# Refining a nanobody against a TfoX domain protein

The nanobody covers a surface of strands and loops on its target, a TfoX domain protein from Hyphomicrobiales. Aromatic and aliphatic side chains share this surface with positively charged arginines and lysines. Every structure and binding outcome described here is computed, not measured.

Target sequence: MAVSPQFRPHVVDLLMPLGPIDTKRMFGGLSVRCAGRHFAVVIDDTLYLTSDEALRAELMARGGSVFTYAKRDRIVEAPRLVSVVEDLLEDPEALLPFARRSLEFATSGPGAVRPRSPRASA

Starting nanobody: EVQLVESGGGLVQPGGSLTLSCAASGSIDIIDLMAWYRQAPGKKRELVAGIDDDGKTDYMDSVKGRFTISRDNAKNSVYLQMNSLRAEDTAVYYCAAFSFENAFYVYWGQGTLVTVSS

Predicted complex (target, then binder):
Amino acid sequence: MAVSPQFRPHVVDLLMPLGPIDTKRMFGGLSVRCAGRHFAVVIDDTLYLTSDEALRAELMARGGSVFTYAKRDRIVEAPRLVSVVEDLLEDPEALLPFARRSLEFATSGPGAVRPRSPRASA
Amino acid sequence: EVQLVESGGGLVQPGGSLTLSCAASGSIDIIDLMAWYRQAPGKKRELVAGIDDDGKTDYMDSVKGRFTISRDNAKNSVYLQMNSLRAEDTAVYYCAAFSFENAFYVYWGQGTLVTVSS
């Protein structure tokens, strides 16, 4: 499983205005992080942004698709991951507002813990 | 949510073998991939091996042929058989689980130390 040598640097260059962008190899692709916080993935040379319902609708209106994968004998959708079409990858002014919303959503997503109670806190 | 518990680390001689285990508990139905990472002193954490729900595997180049990842779905566990160990394999090994529905959010274990030394 590989990401093309040219695609990774392209994604990093596009997203750098958000802050310090890095990638980390994961099984199946690359995790894309800003200041150490995962918010997007690259799978088979496709960038997917972590998306809430509103962002998903907007990205899909631009031609994006929800990430799907085969699990045993069915197709499963991951509606929080929506692809960025090539038109957007070539238009940083249009992409960056979506990417910033994605980053904001990812920091408040399912694994995020707000500073209130873990089990033992007051 | 998801808890991962590693075991099997320890001190071993060069050329020796170890088996690492990682047991997953909690909301395990959201796990789509499991993997082993390692972090040697002064280095960044790196992917060692991964396995998906269908049993497809991938390995970093330096461990191919020496390490084998496997999964026991009935026990919700993943294993890393490490053979022909070398000093450069010395690291803390971390179990990781990925949830695609949570946008590839990664759950981490606490790590288990493997030391390869004569």

Numbering is sequential along each chain and follows no antibody scheme. At the start, the binder's Phe104, in the third recognition loop (CDR3), rests on a hydrophobic patch formed by target Met26, Val41, Ile43, Phe67 and Leu81. Aspartates in CDR1 and CDR2 pair with target Arg25, Lys71 and Arg72.

## Mutant 1: Position 58

If glutamate is put in place of Asp58, predicted binding stays about flat. Either acid at this CDR2 position forms a salt bridge with target Arg25 and lies against Phe27. The longer glutamate also hydrogen-bonds to the backbone of target Gly28, without evident benefit. The starting design remains the running best.

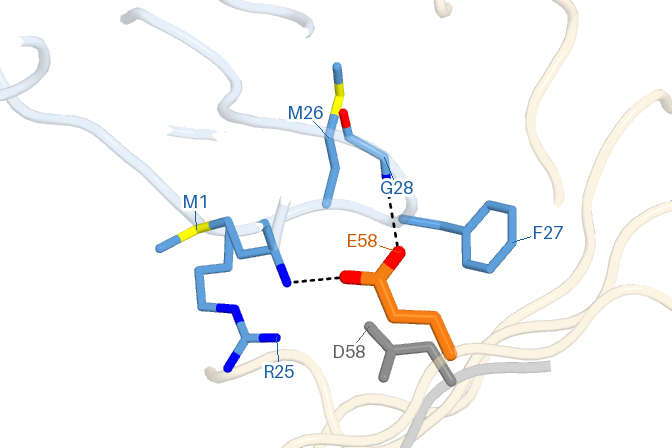
Glutamate (orange) in place of Asp58 (gray), with target residues in blue, including Arg25, Phe27 and Gly28. The close-ups each come from a single predicted structure, whose polar contacts are dashed; the text counts only contacts that most of the models share.

## Mutant 2: Positions 32 and 58

Serine in place of both Asp32 and Asp58 hurts predicted binding. Asp32, in CDR1, had paired with target Lys71 and hydrogen-bonded to Tyr69, while Asp58 had paired with target Arg25. The mutant cannot be placed reliably on the target. Lost charge pairing is a plausible cause, though neither substitution can be singled out.

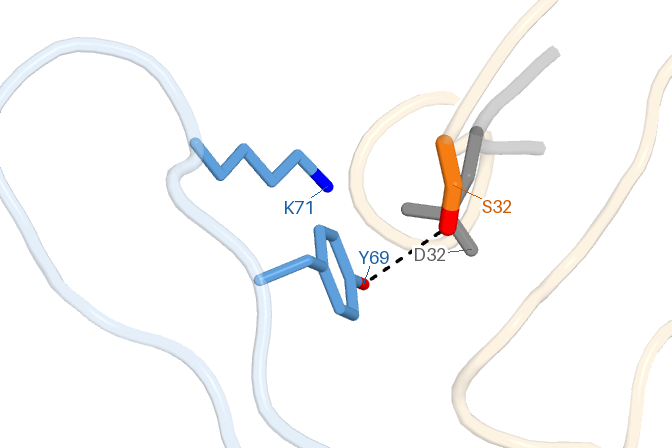
Serine in place of Asp32, with target Tyr69 and Lys71.

## Mutant 3: Positions 32 and 105

Once it has phenylalanine in place of Asp32 and histidine in place of Tyr105, the nanobody is predicted to bind more weakly. Tyr105, in CDR3, had no consistent partner, whereas losing Asp32 again removes a salt bridge to target Lys71. That shared loss is suggestive, but the mutant's binding mode is uncertain and either substitution could contribute.

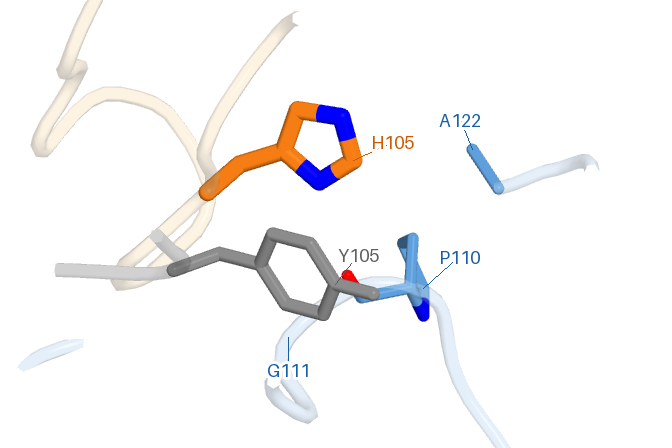
Histidine in place of Tyr105, with target Pro110, Gly111 and Ala122.

## Mutant 4: Positions 50 and 104

Arginine in place of Gly50, with methionine in place of Phe104, is computed to be affinity-lowering. Gly50, in CDR2, only grazed target Phe27, and Phe104 covered the hydrophobic patch. No dependable arrangement emerges, so crowding by arginine and a poorer fit by methionine both remain conjectures.

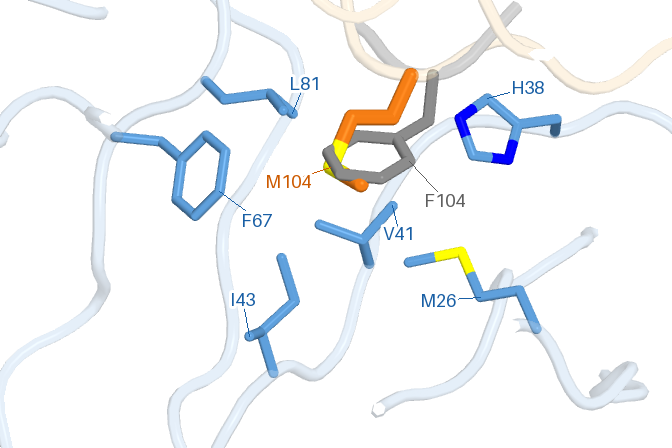
Methionine in place of Phe104, with target Met26, Val41, Ile43, Phe67 and Leu81.

## Mutant 5: Position 100

Tyrosine in place of Phe100 leaves the predicted strength of the interaction about the same. This CDR3 ring keeps its contact with target Tyr69 and adds Phe67, while the binder's framework Leu47 reaches target Phe27. The extra packing brings no clear gain, and the substitution is not kept.

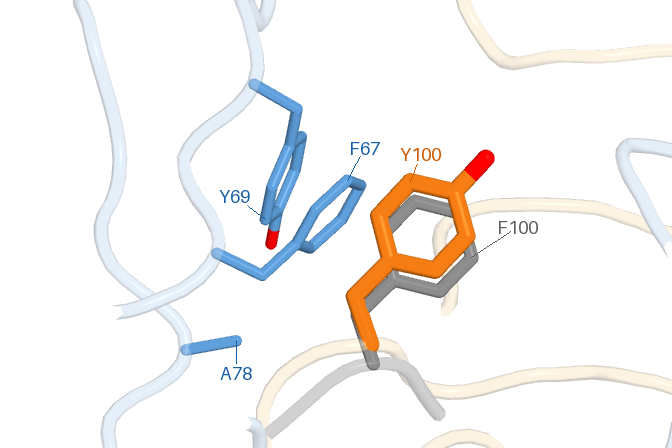
Tyrosine in place of Phe100, with target Phe67, Tyr69 and Ala78.

## Mutant 6: Position 33

With isoleucine in place of Leu33, we'd expect stronger binding than the running best's. Both isomers sit against target Phe27 from CDR1, but the binder's Tyr59 now makes a backbone hydrogen bond to target Arg25. Isoleucine branches closer to the backbone and may seat this region better. This mutant becomes the running best.

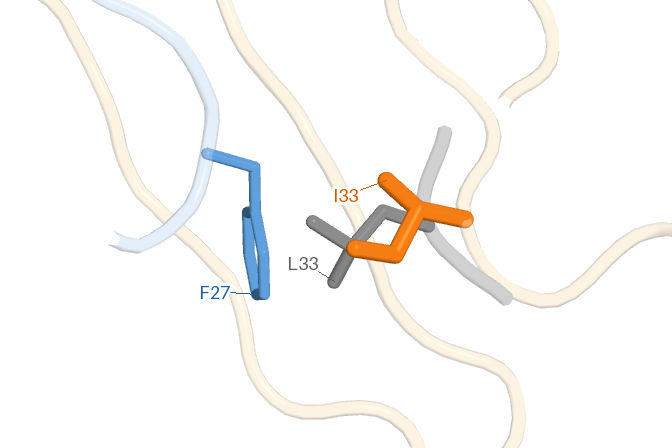
Isoleucine in place of Leu33, with target Phe27.

## Mutant 7: Position 100

If tyrosine is put in place of Phe100 now that Ile33 is present, predicted binding goes down. Here phenylalanine already touches target Phe67 and Tyr69, so tyrosine gains no partner. The binder's Asp52 loses its hydrogen bond to target Tyr69, which may outweigh new packing there by binder Asp32. A substitution that is neutral in one background can be costly in another.

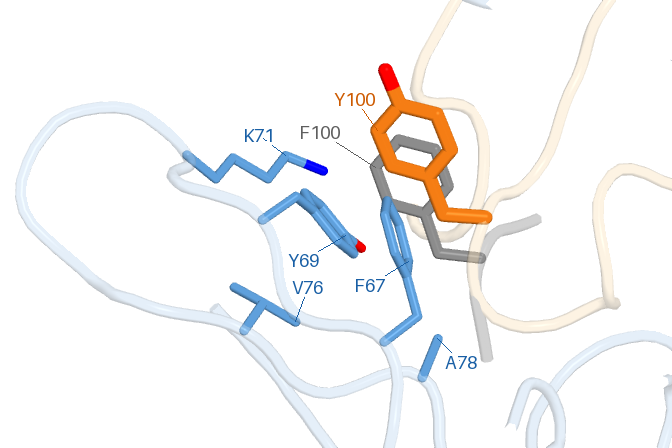
Tyrosine in place of Phe100, with target Phe67, Tyr69, Val76 and Ala78.

## Mutant 8: Position 101

Glutamine in place of Glu101 hurts modelled binding. Either CDR3 residue only brushes the target around Ala78 and Arg80, yet the nanobody shifts. Its Asp53 trades target Lys71 for Arg72, and its Asp52 and Tyr59 lose hydrogen bonds, although Asp32 gains one. The negative charge may help orient the binder on this basic surface.

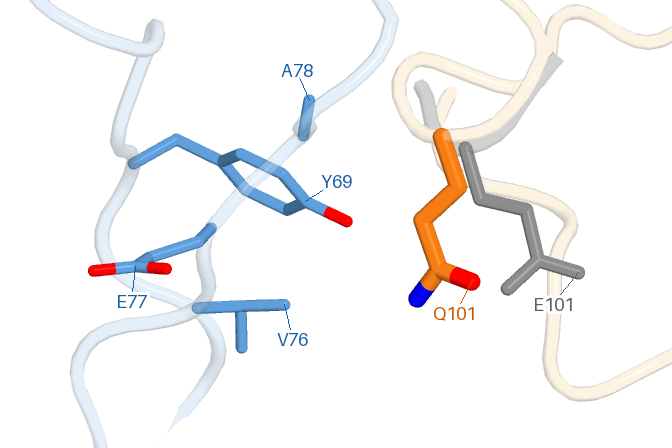
Glutamine in place of Glu101, with target Tyr69, Val76, Glu77 and Ala78.

## Mutant 9: Position 104

Once isoleucine stands in place of Phe104, the nanobody becomes a far weaker binder in the prediction. The side chain keeps target Met26, Val41 and Leu81 but loses Ile43 and Phe67. The binder also moves, breaking the links from its Asp52, Asp53 and Tyr59 to target Tyr69, Lys71 and Arg25, respectively. Isoleucine's branched shape may matter more than its smaller size.

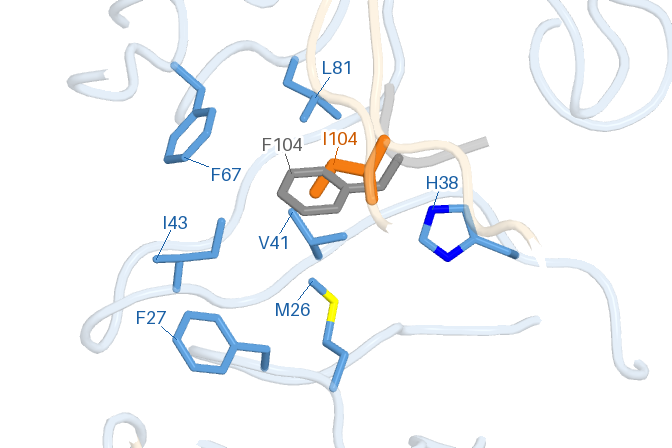
Isoleucine in place of Phe104, with target Met26, Val41, Ile43, Phe67 and Leu81.

## Mutant 10: Positions 104 and 105

Leucine in place of Phe104, with glutamate in place of Tyr105, is predicted to be affinity-enhancing. Leucine retains the same partners that isoleucine did. Where tyrosine had no lasting contact, Glu105 forms a salt bridge with target Arg37 and leans on His38. The binder resettles, bringing its Asp54 against target Lys71 and its Phe100 against target Ala78. Both substitutions join Ile33 in the running best.

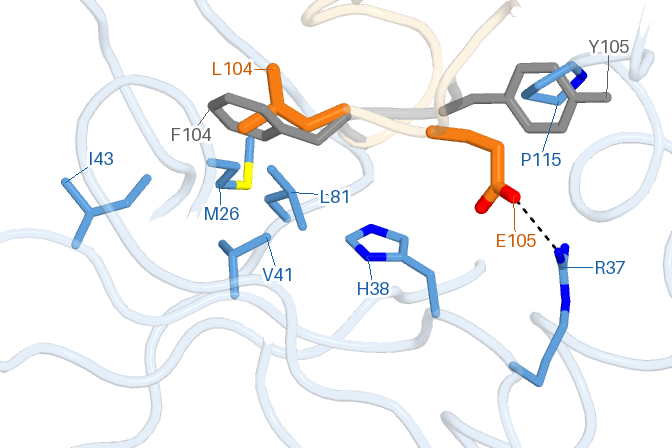
Leucine in place of Phe104 and glutamate in place of Tyr105, with target Met26, Arg37, His38, Val41 and Leu81.

## Mutant 11: Position 105

The thing to know about tyrosine in place of Glu105 is that it weakens the predicted interaction. The restored ring lies against target Val113 and Arg114, abandoning Arg37 and His38, and binder Phe100 loses target Ala78. Because Leu104 is unchanged, this isolates a benefit from glutamate, probably through charge complementarity. Glu105 stays.

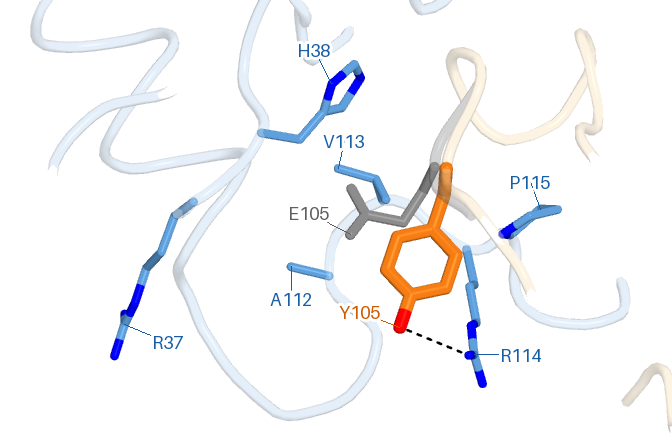
Tyrosine in place of Glu105, with target Arg37, His38, Val113 and Arg114.

## Mutant 12: Position 107

For glutamine in place of Tyr107, we'd expect binding to be stronger than the running best's. The tyrosine, at the end of CDR3, only skimmed target Arg114 and Arg116, and glutamine has no regular partner. The contacts do not explain the gain. Gln107 is carried forward.

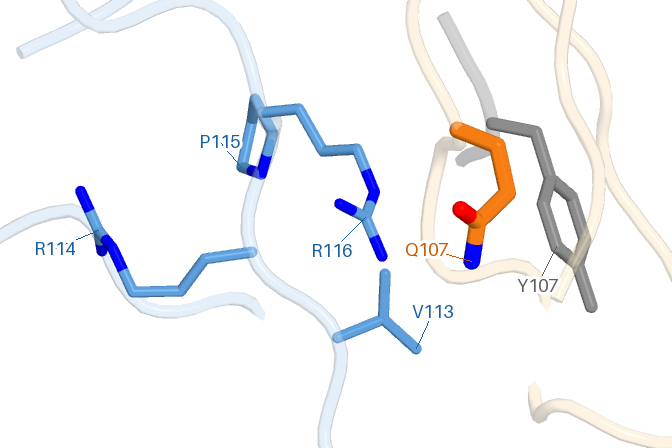
Glutamine in place of Tyr107, with target Arg114 and Arg116.

## Mutant 13: Positions 103 and 104

If the binder takes isoleucine in place of Ala103 and threonine in place of Leu104, predicted binding falls sharply. Ala103, in CDR3, had nestled against target Thr50 and Leu81, its backbone hydrogen-bonded to His38. In the displaced complex, isoleucine loses that bond and lies on target Met26 and His38, while threonine leaves the hydrophobic patch for His38. Added bulk at 103 and polarity at 104 could both be responsible.

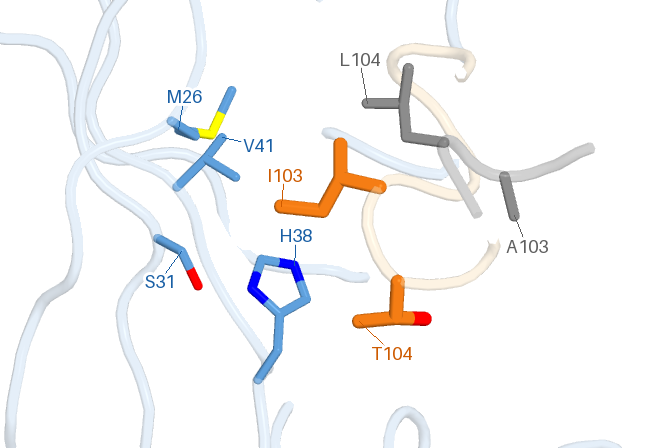
Isoleucine in place of Ala103 and threonine in place of Leu104, with target Met26, His38 and Val41 and the old binder overlaid on the new pose.

## Mutant 14: Position 104

Isoleucine in place of Leu104 greatly hurts predicted binding. The nanobody shifts, and the side chain gives up target Met26, Val41 and Leu81 for a glancing contact with Arg114. Binder Phe98 and Phe100 lose target Met26 and Ala78, respectively. Since the isomers match in size, branching next to the backbone is the likely problem.

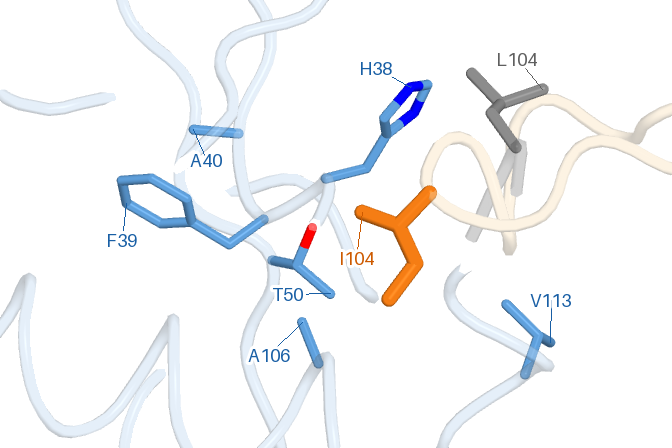
Isoleucine in place of Leu104, with target His38, Phe39, Ala40 and Thr50 and the old binder overlaid on the new pose.

## Mutant 15: Positions 98 and 102

Once CDR3 carries tryptophan in place of Phe98 and histidine in place of Asn102, the nanobody is expected to bind far more weakly. Tryptophan still meets target Met26, and histidine loses only a faint contact with target Arg80. These small differences do not account for so large a drop.

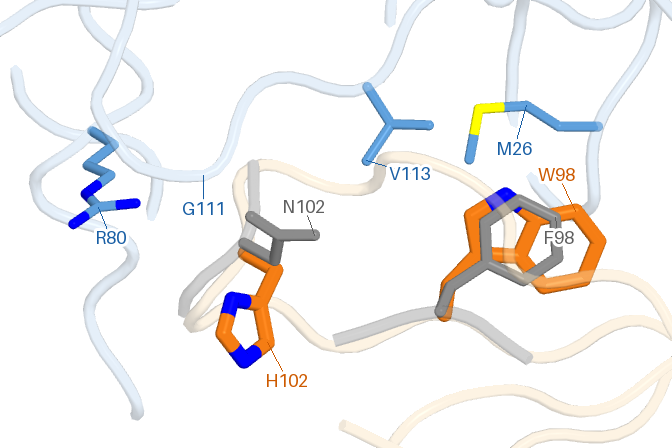
Tryptophan in place of Phe98 and histidine in place of Asn102, with target Met26 and Arg80.

## Mutant 16: Position 33

Alanine in place of Ile33 is computed to be strongly affinity-lowering. Alanine still touches target Phe27, but the binder moves. Despite new contacts elsewhere, its Tyr37, Asp52 and Asp53 lose their polar links to target Arg25, Tyr69 and Lys71, respectively. The larger side chain may act as a spacer that keeps these partners aligned.

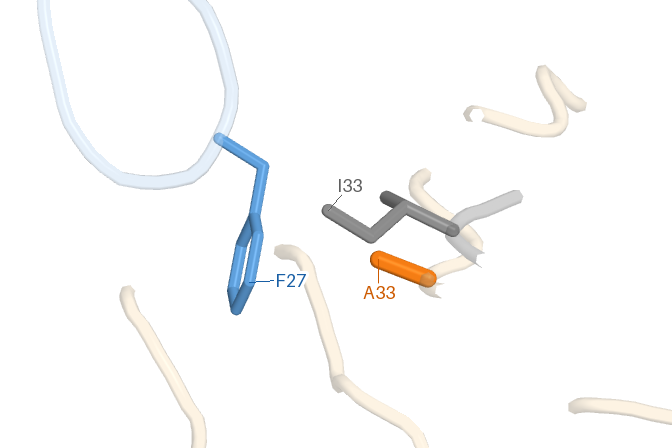
Alanine in place of Ile33, with target Phe27.

## Mutant 17: Positions 33 and 103

Leucine in place of Ile33, together with isoleucine in place of Ala103, greatly weakens the predicted interaction. Leucine keeps target Phe27, but position 103 again loses target Thr50, Leu81 and the hydrogen bond to His38 as the binder shifts. Leucine was already the poorer choice at 33, so the blame cannot be laid on position 103 alone.

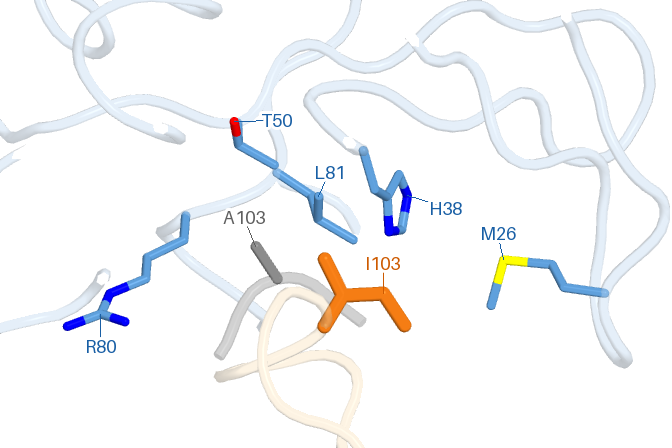
Isoleucine in place of Ala103, with target Met26, His38, Thr50 and Leu81.

## The final design

The overall best is mutant 12, which carries Ile33, Leu104, Glu105 and Gln107. It is predicted to bind far better than the starting nanobody, and its interface is modelled with confidence.

Final sequence: EVQLVESGGGLVQPGGSLTLSCAASGSIDIIDIMAWYRQAPGKKRELVAGIDDDGKTDYMDSVKGRFTISRDNAKNSVYLQMNSLRAEDTAVYYCAAFSFENALEVQWGQGTLVTVSS

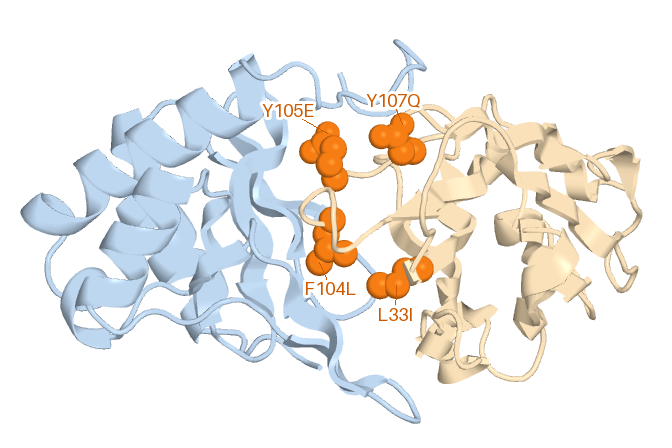
The final complex, with the target pale blue, the binder pale orange and the side chains that differ from the start as orange spheres.

## What this target wants from a binder

The predictions favor a hydrophobic center with particular shapes: binder Ile33 on target Phe27, binder Leu104 on target Met26, Val41 and Leu81, and a small Ala103 whose backbone bonds to target His38. Phenylalanines at binder positions 98 and 100 cover target Met26 and the area around Tyr69.

Around this center they favor acids. In the final model, binder Asp32 and Asp53 pair with target Lys71, Asp58 pairs with target Arg25, and Asp52 hydrogen-bonds to target Tyr69. Glutamate is preferred at binder positions 101 and 105, although the final Glu105 shows only its contact with target His38, without the Arg37 salt bridge. Glutamine is favored over tyrosine at 107 for reasons that remain unclear.

The predictions argue against isoleucine at binder position 104, alanine at 33, glutamine at 101 and, alongside Ile33, tyrosine at 100. Removing the acids at 32 and 58 or enlarging residues 50, 98 and 103 also looks risky, though that evidence comes only from paired substitutions.